The target is an SGNH_hydrolase domain containing protein from an uncultured Caudovirales phage.

Target sequence: MLECLIVGDSIAVGTSNVKMECESYAKSGINSSNWNKKYKDVNLKSEVVIISLGSNDYKGIDTEKEIKLLRNKVKASRVYWILPAIKPHVQDIVKKVAEENGDIILPITRLQKDGIHPSWAGYKELAEKAK

Starting nanobody, numbered sequentially along the chain: EVQLVESGGGLVQPGGSLRLSCAASGRTSRGFMMGWFRQAPGQEREFVALIFLGNGRTDYSDSAKGRFTISRDNAKNTVYLQMNSLKPEDTGVYFCAAKELDEGVRVYWGQGTQVTVSS

Co-folded model of the target and the binder:
């Protein structure tokens, strides 16, 4: 039944508002550690899972540990990671975890002026590519 | 919980028009969006149009732009899809969907209404 699931932070929220067929576990401003705490008991089973986390991670967070914890709970045919537009160390971690699991990286190609969040067209592009 | 009932589907000739309705019962609010998807035989369900119930903002697929218009009547808890200049490739089952914005977990789906555009 569940066709699509979006998880993560404000970018996941924005993507969910364009890809409305996806159910979501997302909260604006959330870092990867707090995401895992807030959603520790949810079922991450879906045909497609789309993940956006890491943009809000600060130096004290072990991003790799946190996103691996999440990824290990995912049961999906296809997994997409939205690559954060900021924090090169986080970008490298997301790429590494995606590669280790055979997942697909979706870069954000159209950004708002803040350099962090996709524009409306950017959200539409993410929604269209995450088939 | 939200229940959605579509109506207005049917058989039309190419170039014709149809107006689909989706009546929502249960709790919907300004924090919801509603939309239309369609599915042709043997194809995946595809996005057609959406509308934000709070501010009326809309979005359309490329195939719908310029031909289809989504609108709302919040007093009736109803969303409409006006479909003009219909083509055979618009044929399919049209589903209404609703989701709470931002922190919405669930997507609610209607049963679907058949639209057939025969050449």
């Amino acid at each position: 039944m569940l066709e699509c699931l979006i998880v993560g932070d404000s970018i996941a929220v924005g993507t969910s508002n364009v890809k409305m067929e996806c159910e979501s576990y997302a909260k604006s401003g959330i870092n990867s550690s707090n995401w895992n705490k807030k959603y520790k008991d949810v079922n991450l089973k879906s045909e497609v899972v789309i993940i956006s986390l890491g943009s809000n991670d600060y130096k004290g967070i072990d991003t790799e540990k946190e996103i691996k914890l999440l990824r290990n709970k995912v049961k999906a045919s296809r997994v997409y990671w939205i690559l954060p537009a900021i924090k090169p160390h986080v970008q490298d971690i997301v790429k590494k975890v995606a590669e280790e699991n055979g997942d697909i990286i979706l870069p954000i190609t159209r950004l708002q002026k803040d350099g962090i969040h996709p524009s409306w067209a950017g959200y539409k592009e993410l929604a269209e590519k995450a088939k | 919980e939200v229940q959605l009932v579509e109506s207005g589907g049917g058989l039309v000739q190419p170039g014709g028009s149809l107006r689909l309705s989706c009546a929502a019962s249960g709790r919907t609010s300004r924090g919801f969006m509603m939309g239309w998807f369609r599915q042709a035989p043997g194809q995946e369900r595809e996005f057609v149009a959406l509308i934000f119930l709070g501010n009326g903002r809309t979005d359309y697929s490329d195939s719908a732009k310029g031909r289809f218009t989504i609108s709302r009547d919040n007093a009736k808890n109803t969303v409409y899809l006006q479909m003009n200049s219909l083509k055979p490739e618009d044929t399919g089952v049209y589903f209404c969907a609703a989701k709470e914005l931002d922190e919405g977990v669930r997507v609610y789906w209607g049963q679907g209404t058949q639209v057939t555009v025969s050449s």

Every structure and binding outcome here is a prediction from a modeled interface, not a measurement.

Trial 1 makes the mutation R106N in the binder's CDR3, where the arginine packs against target E23. Predicted binding is much weaker than for the starting design, which remains the incumbent. The variant has no reliable pose, but a short, neutral asparagine plausibly lacks the reach and charge that suit arginine to an acidic neighbor.

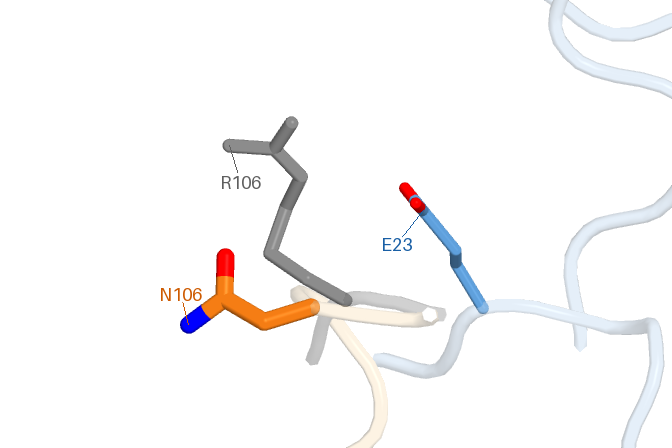
R106N on the earlier pose beside target E23, with the old side chain gray, the new one orange and target residues blue. Here and below, any dashes link polar atoms that lie close in one sampled model; the text counts only contacts that most of the models share.

Trial 2 combines G35S in CDR1 with F52Y in CDR2. The glycine grazes target M20, and the phenylalanine rests on target W120. Predicted affinity is far lower, and both mutations are dropped. Each adds a hydroxyl that may not fit, though without a dependable pose neither can be singled out.

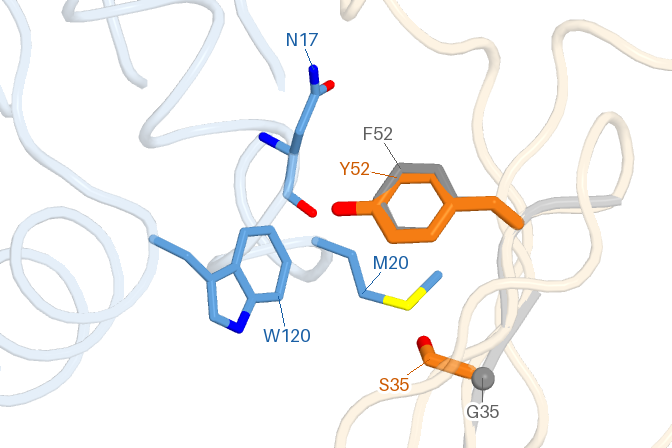
G35S and F52Y on the earlier pose, with target N17, M20 and W120.

Trial 3 pairs R106N with D102S. Binder R106 lies against target E23, while D102 packs on target V13 and hydrogen bonds to N17 through both backbone and side chain. Predicted binding is again much weaker, and no convincing pose emerges. R106N does comparable harm alone, so this says little about serine at 102.

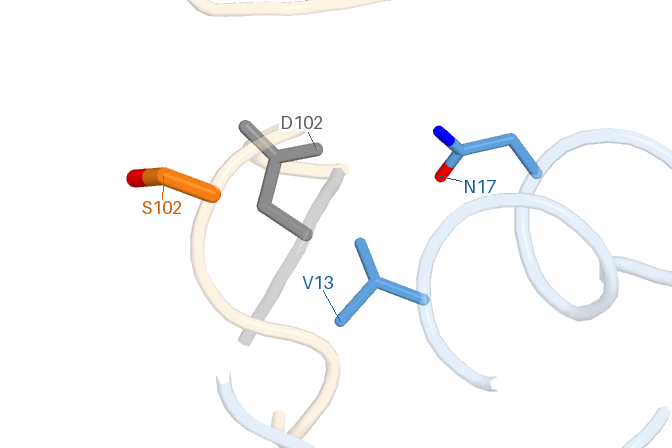
D102S with target V13 and N17.

Trial 4 tries M33Q in CDR1 and V105L in CDR3. The methionine packs on target N17 and M20; the valine packs on target Y25 and forms a backbone hydrogen bond with S24. Predicted binding is stronger, and this variant becomes the incumbent. Q33 keeps the packing and adds a hydrogen bond to the backbone of N17, whereas L105 only brushes E23 and S24. An amide of about methionine's length seems the likelier source of the gain, although the two mutations are not separated.

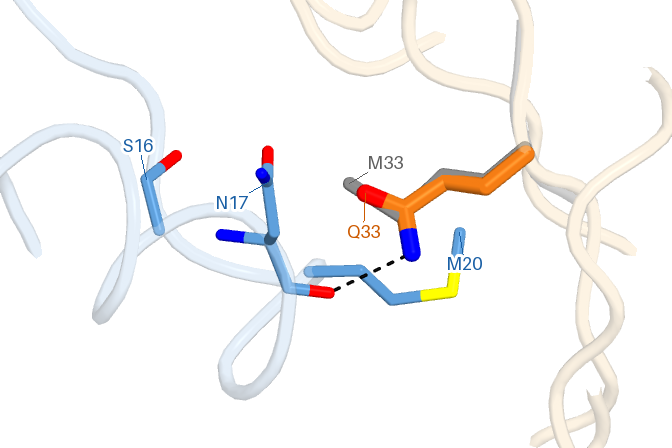
M33Q with target S16, N17 and M20.

Trial 5 changes two CDR3 residues with L101E and R106L. In the incumbent, L101 packs on target N17 and R106 only skims target E23. The pair gives far lower predicted affinity and is set aside. Both new side chains make marginal contact, and binder K99 loses a hydrogen bond to target S16. Removing a positive charge and adding a negative one may be unfavorable near the target's acidic E21 and E23.

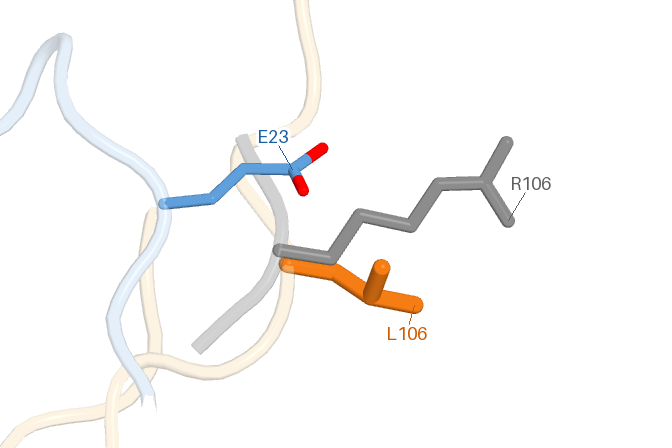
R106L with target E23.

Trial 6 introduces G104S and R106Y, at CDR3 positions that lightly touch target S24 and E23, respectively. Predicted binding is much weaker than the incumbent's. The model cannot place the variant with confidence. Losing the arginine is a reasonable suspect, and serine may also restrict a loop that relies on glycine's flexibility.

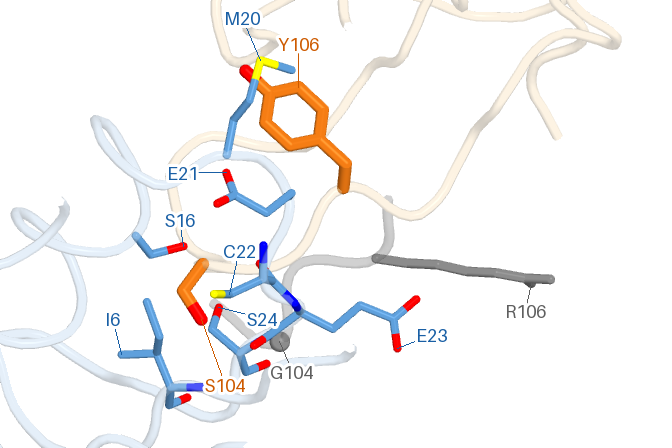
G104S and R106Y on the earlier pose, with target S16, M20, E23, S24 and nearby residues.

Trial 7 brings aromatic rings to CDR2 and CDR3 with R57Y and L105F. Binder R57 packs on target W120, and L105 sits at the edge of E23 and S24. Predicted affinity is essentially unchanged, so the incumbent stays. Y57 packs on W120 and hydrogen bonds to it, F105 meets Y25 and restores the backbone bond to S24, and binder R45 gains a salt bridge to E3. These gains may be offset as binder Q33 and F52 lose packing on N17, and D59 on K124.

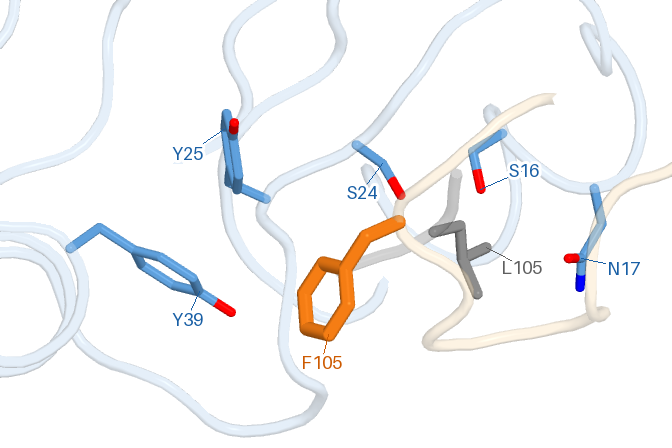
L105F with target S16, N17, S24, Y25 and Y39.

Trial 8 tests D59E in CDR2 with K99L in CDR3. The aspartate packs on target W120 and K124 and forms a salt bridge with the latter. The lysine lies against target M20 and hydrogen bonds to S16 and to the backbone of S16, K19, M20 and C22. Predicted binding is far weaker, with no trustworthy pose. Leucine's side chain cannot donate hydrogen bonds, which could explain the loss, but D59E may contribute too.

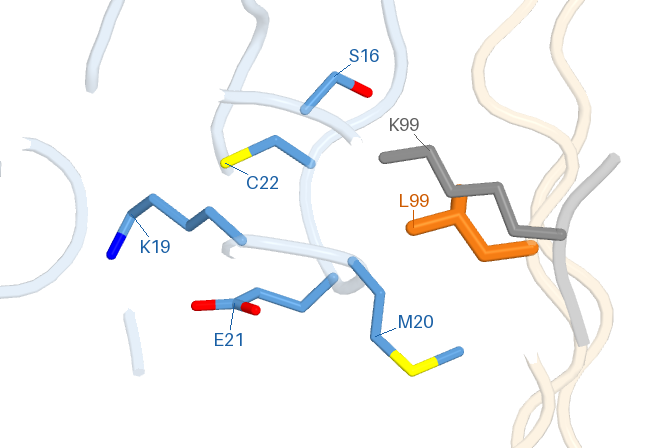
K99L on the earlier pose, with target S16, K19, M20, E21 and C22.

Trial 9 combines E103Y with the reversion L105V. Binder E103 packs on target K27 and forms salt bridges with K27 and K38, while L105 brushes E23 and S24. Predicted affinity holds about level, and neither mutation is kept. Y103 finds no lasting contact, but V105 regains the S24 backbone bond and the packing on Y25. Either the changes cancel, or these exposed salt bridges are worth little.

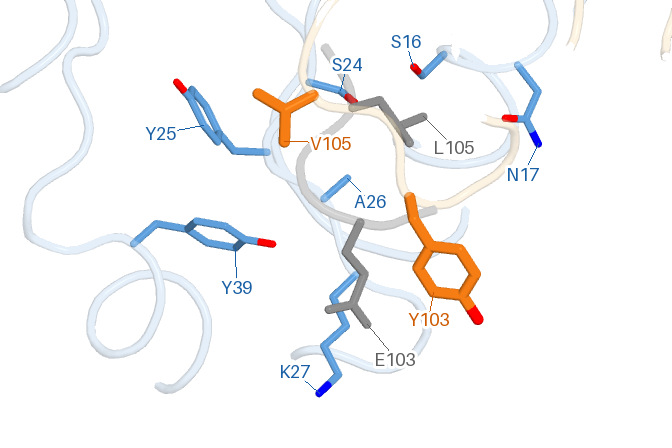
E103Y and L105V, with target S24, Y25, K27, Y39 and nearby residues.

Trial 10 makes the single CDR1 mutation M34R, at a residue that scarcely reaches target M20. Predicted affinity is higher, and R34 joins Q33 and L105 in the incumbent. The arginine is just as marginal a contact, so direct interactions do not explain the result. Elsewhere, binder F32 now packs on target N17 as Q33 stops doing so, R45 forms a salt bridge with E3, and the backbone of Y60 hydrogen bonds to K124. The effect may be indirect, through a shift in the loop or in how the binder sits.

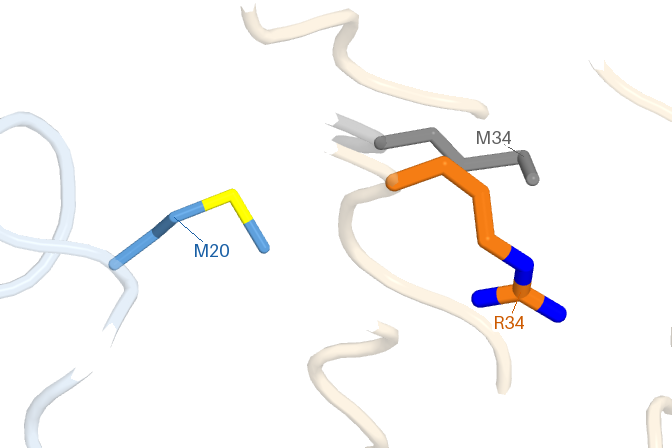
M34R with target M20.

Trial 11 couples D59E with A97E at the base of CDR3. Binder D59 packs on target W120 and pairs with the charge of K124, and A97 just reaches M20. The variant's predicted binding is much weaker, and it is discarded. Its pose is uncertain. A charged glutamate may be a poor neighbor for the hydrophobic M20, and the longer acid at 59 may misalign the salt bridge.

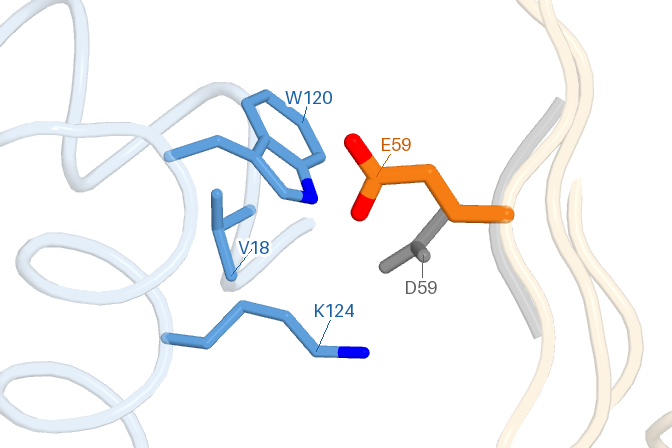
D59E on the earlier pose, with target V18, W120 and K124.

Trial 12 puts D59E together with R106N. In this incumbent both original residues form salt bridges, D59 to target K124 and R106 to target E23, besides packing on W120 and E23. Predicted affinity is far lower, and no pose is convincing. Since R106N is damaging alone in the starting design, D59E remains under suspicion without being isolated.

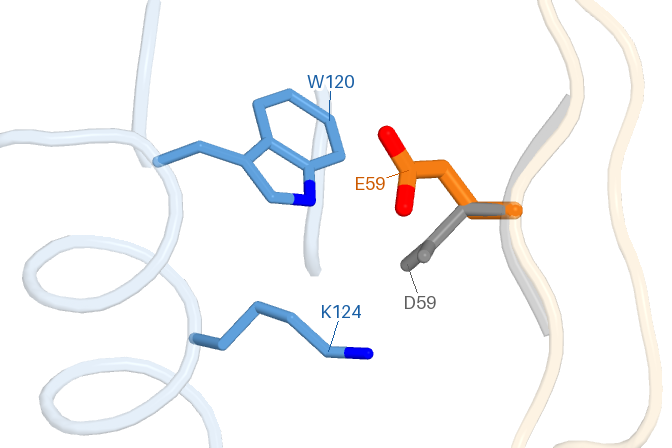
D59E on the earlier pose, with target W120 and K124.

Trial 13 tests L105K alone, at a CDR3 position whose backbone now hydrogen bonds to that of target S24. Predicted binding is weaker, so leucine stays. K105 keeps that bond and adds one to N17, while binder F37, E44 and R45 pick up contacts with target M1. However, the F32, R45 and Y60 interactions that arrived with M34R disappear. The lysine may gain its new bond at the cost of a better overall fit.

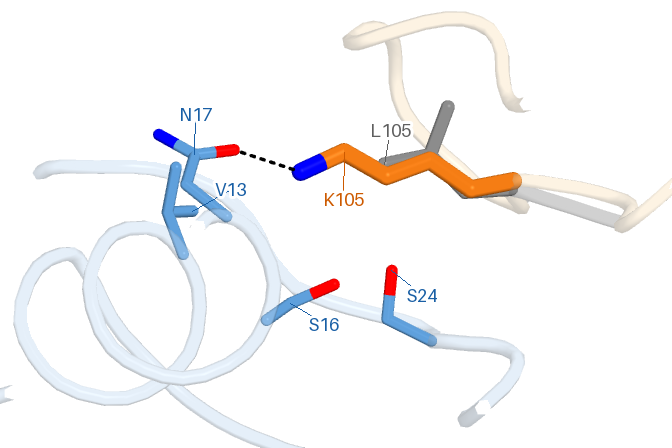
L105K with target V13, S16, N17 and S24.

Trial 14 makes L101Q and E103L in CDR3. By now L101 has no steady partner, and E103 only grazes target Y25, Y39 and V42. Predicted binding is stronger, and both mutations are carried forward. Q101 also stays clear of the target, whereas L103 packs on Y25 and Y39. Leucine plausibly suits these rings better than a charged glutamate does. The tyrosine in trial 9 makes no such contact, so shape may matter, and a contribution from Q101 cannot be excluded.

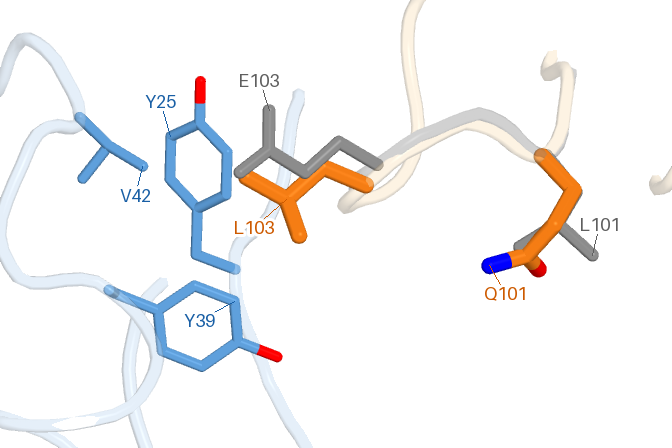
L101Q and E103L, with target Y25, Y39 and V42.

Trial 15 makes G104R, replacing a CDR3 glycine in slight contact with target S24 and Y25. Predicted affinity is much lower, and the incumbent stands. R104 forms a salt bridge with E23, and both packs on Y25 and hydrogen bonds to it. Yet binder R106 loses its own bridge to E23, L103 leaves Y39 and F32 leaves N17. The new arginine appears to displace useful contacts, and giving up glycine may strain the loop, as is also possible with G104S.

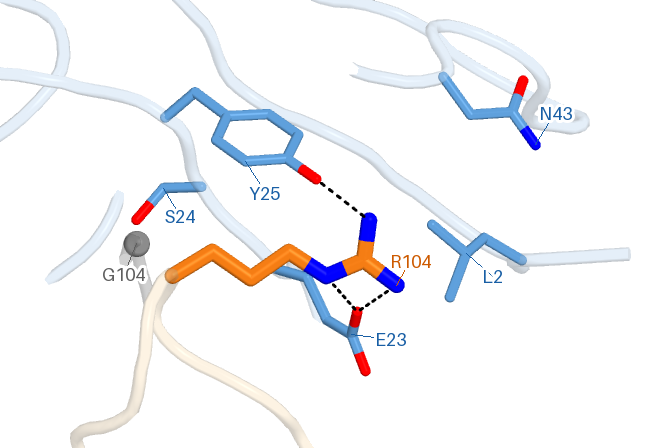
G104R with target L2, E23, S24, Y25 and N43.

Trial 16 joins K99P and L105K. Binder K99 packs on target M20 and hydrogen bonds to S16 and the backbone of S16 and C22, while L105 bonds to the S24 backbone. Predicted binding is far weaker, and the variant has no reliable pose. Proline, like leucine, lacks the lysine's amine, and it also constrains the backbone. L105K is already unfavorable alone, so the blame is probably shared.

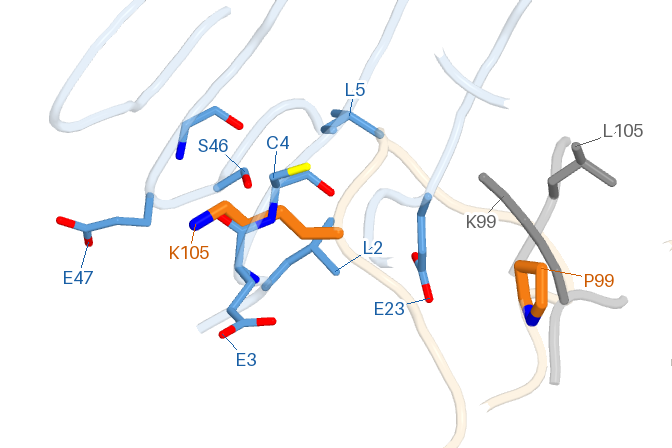
K99P and L105K on the earlier pose, with target E3, C4, E23 and nearby residues.

The best design overall comes from trial 14 and carries M33Q, M34R, L101Q, E103L and V105L. Its modeled interface is confident, and its predicted binding is much stronger than the starting nanobody's.

Final sequence: EVQLVESGGGLVQPGGSLRLSCAASGRTSRGFQRGWFRQAPGQEREFVALIFLGNGRTDYSDSAKGRFTISRDNAKNTVYLQMNSLKPEDTGVYFCAAKEQDLGLRVYWGQGTQVTVSS

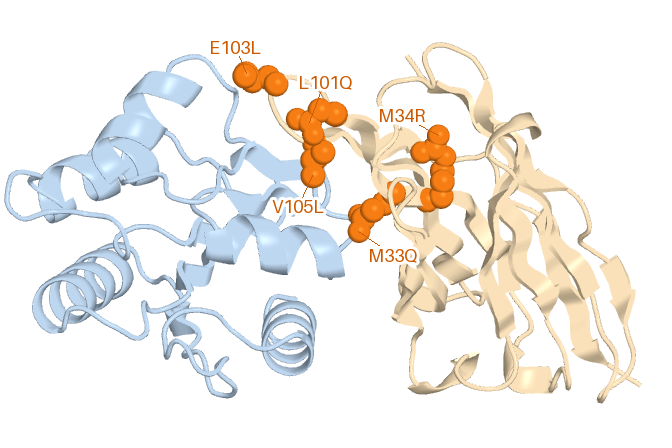
The final complex, with the target pale blue, the binder pale orange and the side chains that differ from the start as orange spheres.

The predictions favor a binder that surrounds the target's stretch from S16 to Y25. Binder K99 supplies an amine to S16 and the nearby backbone, and Q33 an amide to the backbone of N17. Hydrophobic and aromatic side chains at F32, F37, L50, F52 and W109 cover N17, M20 and E21. Along the target strand, the backbones of L105 and V107 bond to S24 and E23, R106 offers a long, positive side chain to E23, and L103 packs on Y25 and Y39.

Farther out, the models favor F52 and R57 against target W120, the short acid D59 and the Y60 backbone at K124, and R45 opposite E3. Arginine at 34 helps, apparently indirectly.

The predictions argue against replacing R106, placing lysine at 105 or putting arginine in place of G104. Changes at K99, D59, A97, D102, G35 and F52 also fare poorly, though only in combinations. Above all, they disfavor adding a contact that costs the interface those it already has.